# Pairing with an Exposed Strand: A Minibinder Against an Acylphosphatase

## The chemical problem

The target was an acylphosphatase from Balneolales, one of a family of small enzymes that cleave acyl phosphates. The site was mostly a single β-strand. A strand offers backbone groups that a binder's own strand can pair with, but here its side chains alternated between acidic, basic and aromatic within a few residues. A binder had to satisfy the backbone while matching a charge pattern that changed at nearly every step.

The structures were all modelled, and each effect was inferred by comparing a prediction model's scores for the interface; nothing was measured.

Target sequence: MSHIVTHLLHIYGRVQGVGFRNYVNQHANERSVTGWIRNREDGSVEVMLQGKHSDVGSVEAACRKGPPLAKVDHVDRYPVDPDVSYETFEVRD

Starting binder, a minibinder of 86 residues: MKEEIKRVEKFLEELAKEAREKLDIKAETEVDEDNKEVVIILSSEKKKNLYPVLIFNFEVFLKKVEKDEKKYLEELLKKIEEIMNR

The target strand ran from Lys71 to Pro79, with Arg64 on a nearby helix. The binder set its third strand, Val53 to Asn57, along it. Backbone hydrogen bonds linked binder Val53, Ile55 and Asn57 to target Arg77, Val75 and Asp73. Binder helices 2 and 3 added contacts from the side, and binder Glu37 formed a salt bridge with target Arg64.

## L54Y

The first candidate changed Leu54, in the middle of the binder's third strand, where it packed against target Asp76. The swap put a large aromatic ring with a hydroxyl in place of a compact, greasy side chain.

It ranked far worse, so the starting design stayed in place. The model gave no dependable placement for Tyr54, possibly because the larger side chain did not fit the space Leu54 had filled.

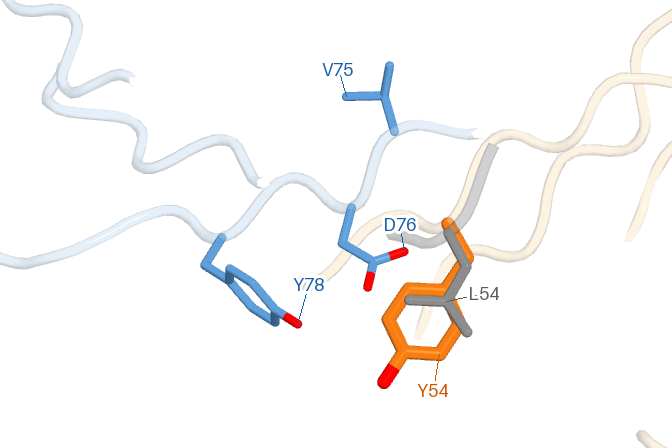
Close-up of L54Y near target residues Val75, Asp76 and Tyr78, with the old side chain in gray, the new one in orange and the target's residues in blue. These views use one predicted model apiece and draw its polar contacts as dashes; some don't hold up in repeat predictions, and the text doesn't count them.

## K79D

Binder Lys79, on helix 3, made a hydrogen bond to target His74 and a salt bridge with target Asp76. This swap reversed its charge.

The candidate was predicted to bind far worse and was set aside. No reliable pose emerged for Asp79. The likely reason is simple: an acid facing Asp76 would repel it where the lysine had attracted it.

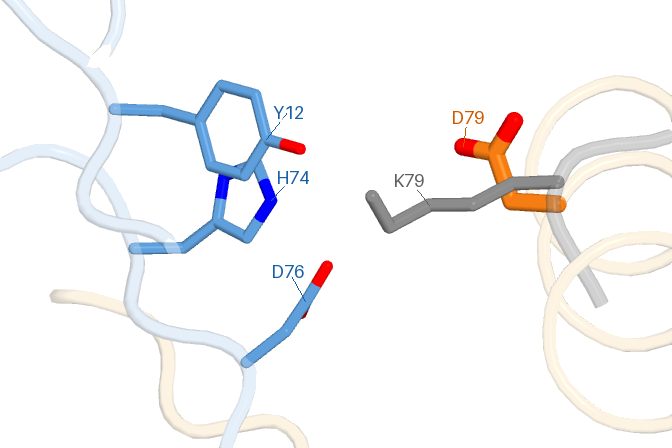
Close-up of K79D beside target residues Tyr12, His74 and Asp76.

## L54D and F56N

Two strand residues changed together. Leu54 packed on target Asp76, and Phe56 on target His74; both nonpolar side chains gave way to polar ones, one of them charged.

Predicted binding was far weaker, and the best design so far was unchanged. Neither new residue was placed with confidence. Losing two nonpolar contacts at once probably hurt, but the pair cannot show which swap did more.

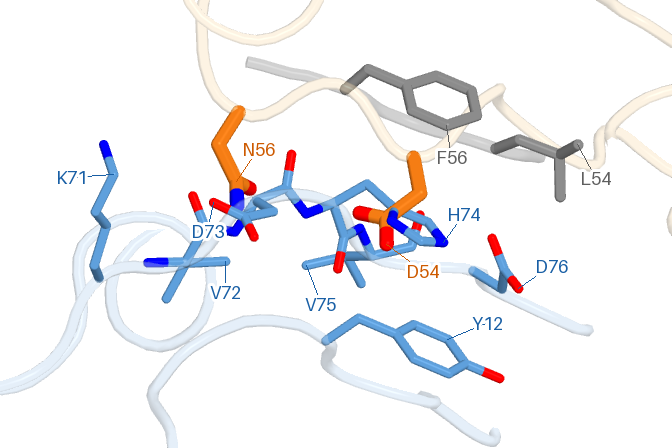
Close-up of L54D and F56N, laid onto the earlier design's pose, with target residues Tyr12, Lys71, Val72, Asp73, His74, Val75 and Asp76.

## F56Y and N57R

This candidate also changed neighbors on the strand. Phe56 packed on target His74, while Asn57 contributed a backbone hydrogen bond to target Asp73. The swaps added a hydroxyl to the ring and replaced a short polar side chain with a long, positive one.

The pair scored above the starting design and became the best design so far. Tyr56 kept the packing on His74, and residue 57 kept its backbone bond. The Arg57 side chain also packed on target Lys71 and hydrogen-bonded to the backbone of Val72, despite the like charge of Lys71 nearby. Arginine's added reach may explain the gain, though the two swaps were not separated.

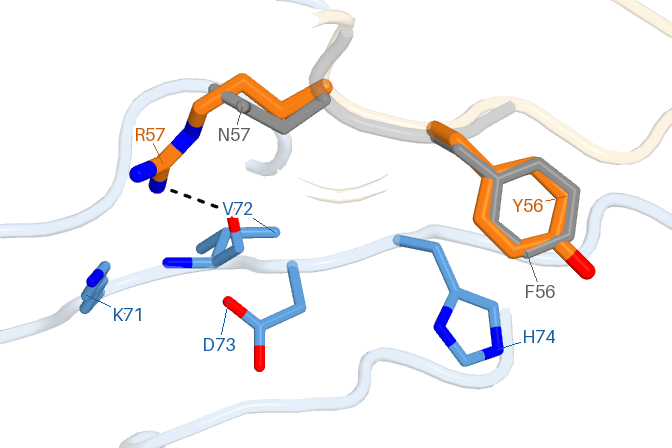
Close-up of F56Y and N57R with target residues Lys71, Val72, Asp73 and His74.

## Y56Q

Tyr56, now packed on target His74, was replaced by glutamine, which is polar and has no ring.

The result was a far poorer predicted binder, and Tyr56 was kept. Gln56 had no trustworthy pose. The loss of an aromatic surface against His74 is the probable cause.

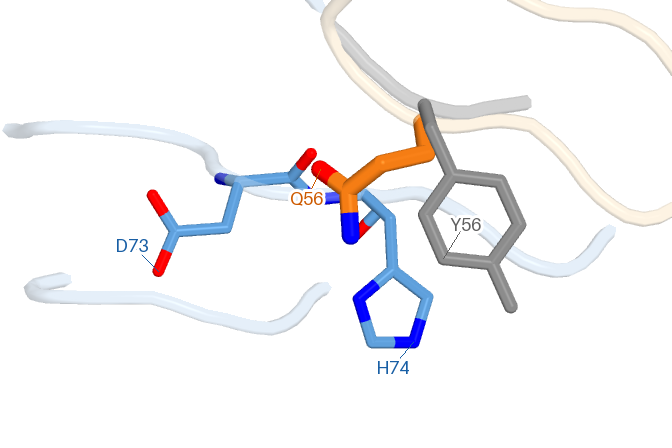
Close-up of Y56Q, laid onto the earlier design's pose, with target residues Asp73 and His74.

## R86L

Arg86, at the binder's C-terminal end, packed on target Tyr78. Leucine removed its charge and shortened its reach.

The candidate ranked about level with the best design so far, which was retained. Leu86 made no lasting contact with the target, so the contact from Arg86 probably contributed little to the prediction.

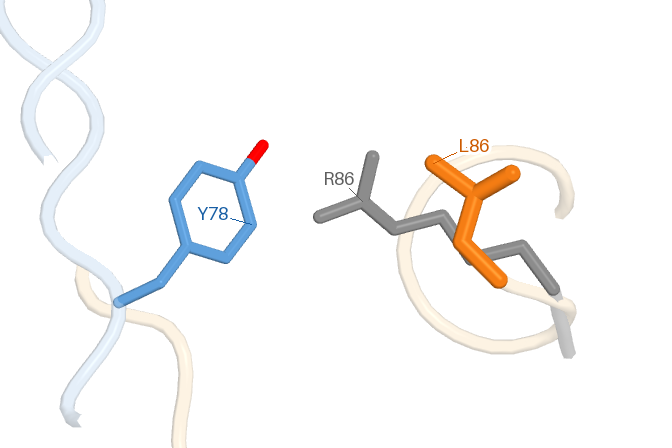
Close-up of R86L near target residue Tyr78.

## R57D and V60E

Here Arg57, with its contacts to target Lys71, Val72 and Asp73, became an acid. So did Val60, on helix 2, which packed on target Asp73.

This double swap was predicted to bind far worse and was not carried forward. Neither acid was positioned with confidence. Both would have brought negative charge toward Asp73, a plausible source of repulsion, but their separate effects remained unknown.

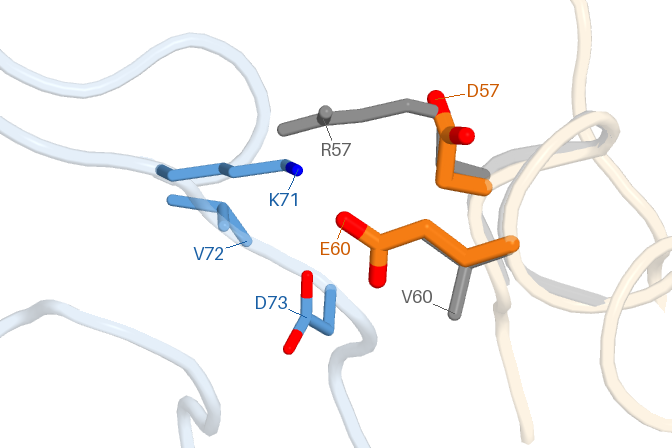
Close-up of R57D and V60E, laid onto the earlier design's pose, with target residues Lys71, Val72 and Asp73.

## L54H

Leu54 still packed on target Asp76. Histidine offered a polar ring, smaller than tyrosine's.

The candidate ranked worse, though not drastically so, and leucine stayed. His54 still packed on Asp76, but Arg57 lost its packing on target Lys71. A polar ring may simply have suited this spot less well than a nonpolar side chain.

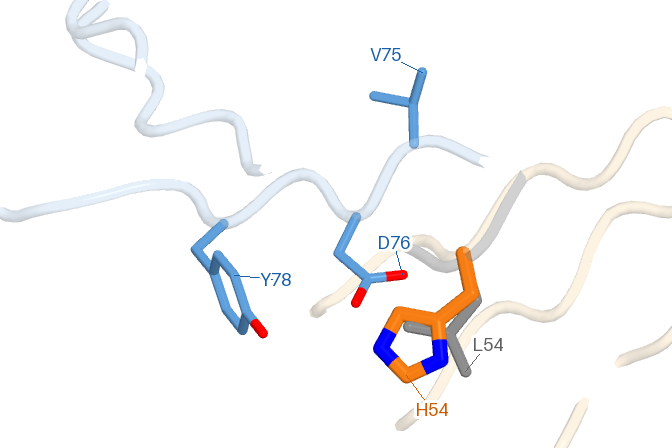
Close-up of L54H with target residues Val75, Asp76 and Tyr78.

## P52D and Y56F

Pro52, in the loop leading into the strand, packed on target Tyr78; Tyr56 packed on target His74. One swap brought in a charge, and the other removed a hydroxyl.

Together they scored far below the best design so far, which stood. Neither residue had a settled pose. Since phenylalanine had been accommodated at position 56 in the starting design, suspicion falls on the exchange of nonpolar proline for an acid, but this pair does not prove it.

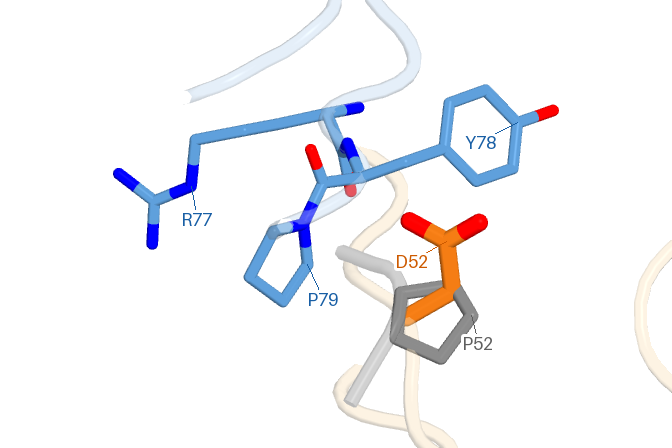
Close-up of P52D and Y56F, laid onto the earlier design's pose, with target residues Arg77, Tyr78 and Pro79.

## V53W

Val53, at the start of the strand, held a backbone hydrogen bond to target Arg77 and packed on the same residue. Tryptophan was far bulkier.

Predicted binding was far weaker, and valine remained. Yet Trp53 kept both contacts; the recorded loss was elsewhere, in Arg57's packing on target Lys71. The contacts alone do not account for so large a drop, though the added bulk may have strained the fit.

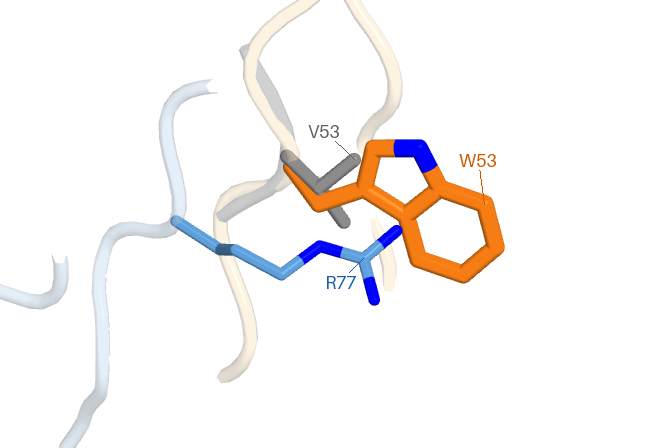
Close-up of V53W beside target residue Arg77.

## K79Q

Lys79 was changed again, this time to glutamine, which can still form hydrogen bonds but carries no charge. The lysine had bonded to target His74 and paired with target Asp76.

This too ranked far worse, and Lys79 was retained. Gln79 was not confidently placed. The lost positive charge opposite Asp76 is the likeliest reason.

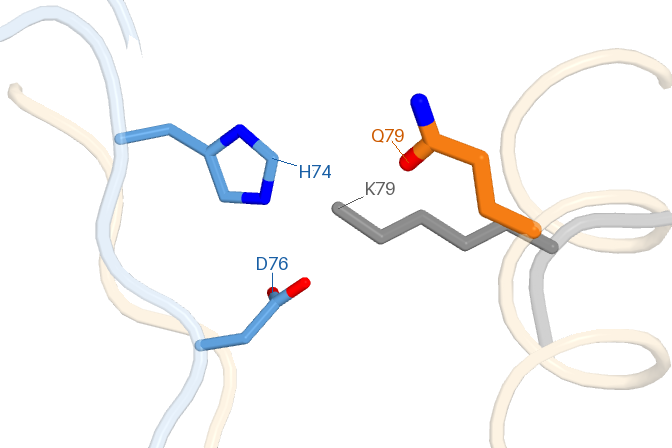
Close-up of K79Q with target residues His74 and Asp76.

## V60F

Val60, on helix 2, packed on target Asp73. Phenylalanine kept the position nonpolar but made it larger and aromatic.

The candidate was a better predicted binder and became the best design so far. Phe60 packed on the same Asp73, and its larger surface may have covered the neighborhood more fully.

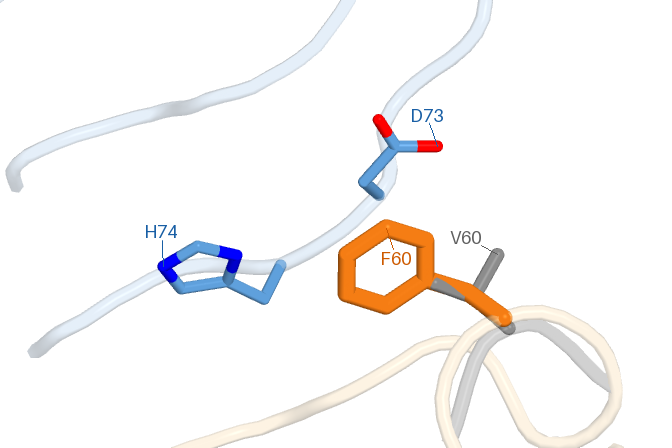
Close-up of V60F near target residues Asp73 and His74.

## R86H

In the new best design, Arg86 made only marginal contact with target Tyr78. Histidine replaced it with a shorter, ring-bearing side chain.

The ranking was essentially unchanged, and Arg86 stayed. His86 found no stable partner on the target, consistent with a position that had little to lose.

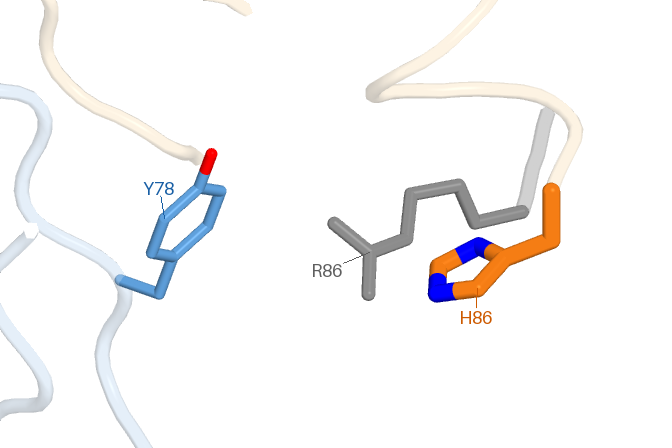
Close-up of R86H near target residue Tyr78.

## L50M

Leu50, in the loop before the strand, only grazed target Pro79. Methionine was a similarly nonpolar but more flexible substitute.

It scored on a par with the best design so far, which was kept. Met50 made no steady contact, and the similar character of the two side chains may explain the small effect.

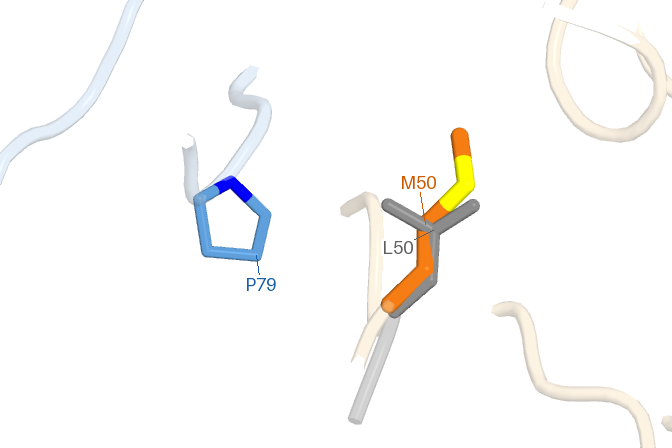
Close-up of L50M near target residue Pro79.

## F60E

Phe60, packed on target Asp73, was exchanged for glutamate, alone this time.

Predicted binding was far weaker, and phenylalanine was kept. Glu60 had no dependable pose. Replacing a nonpolar surface with a negative charge near Asp73 probably invited repulsion.

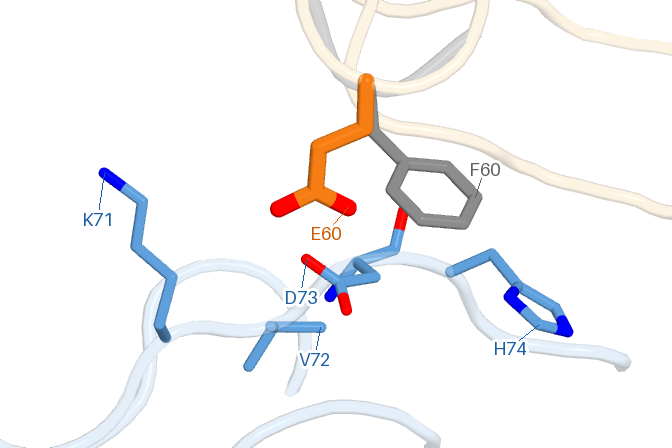
Close-up of F60E, laid onto the earlier design's pose, with target residues Lys71, Val72, Asp73 and His74.

## M84K

Met84, on helix 3, had no steady contact with the target. The swap exchanged a nonpolar side chain for a positively charged one.

The candidate ranked better and was carried forward. Lys84 made no steady contact either, and neighboring Ile83 lost its packing on target Tyr78. The contacts therefore do not explain the gain.

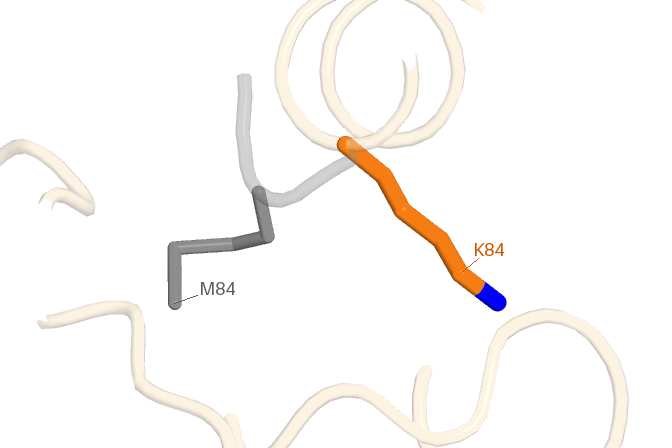
Close-up of M84K, where no target residue lies close enough to be drawn.

## The final design

The M84K candidate was the overall best, combining F56Y, N57R, V60F and M84K. It ranked far better than the starting design, and its interface was predicted with confidence. Arg57 now also formed a salt bridge with target Asp73.

Final binder sequence: MKEEIKRVEKFLEELAKEAREKLDIKAETEVDEDNKEVVIILSSEKKKNLYPVLIYRFEFFLKKVEKDEKKYLEELLKKIEEIKNR

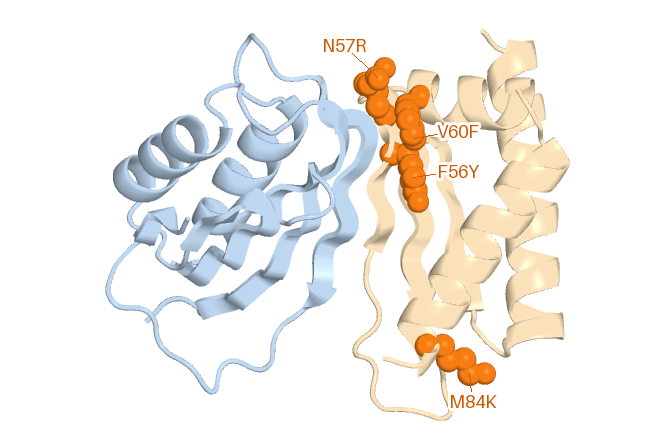
The whole final complex, with the target in pale blue, the binder in pale orange and the side chains that differ from the start as orange spheres.

## What this target wants from a binder

The predictions favor a binder strand that pairs with target residues Asp73 to Arg77 through its backbone and carries a different kind of side chain at each position. Position 54 needs a compact, nonpolar residue: leucine outranked both tyrosine and histidine. Position 53 favors valine over bulky tryptophan. Position 56 needs an aromatic ring against His74; glutamine fared far worse, while any advantage of tyrosine over phenylalanine is unproven. Arginine at 57 looks favorable, but it arrived together with Tyr56.

On the helices, position 79 needs lysine's positive charge near Asp76, and position 60 favors a large, nonpolar ring beside Asp73. Acids are best avoided at both. Asp52 and Asp57 are also suspect, though each was tried only alongside another swap. Positions 50 and 86 appear tolerant of the changes tried. Lys84 is favored for reasons the contacts do not reveal, a reminder that a contact map does not capture everything behind a prediction.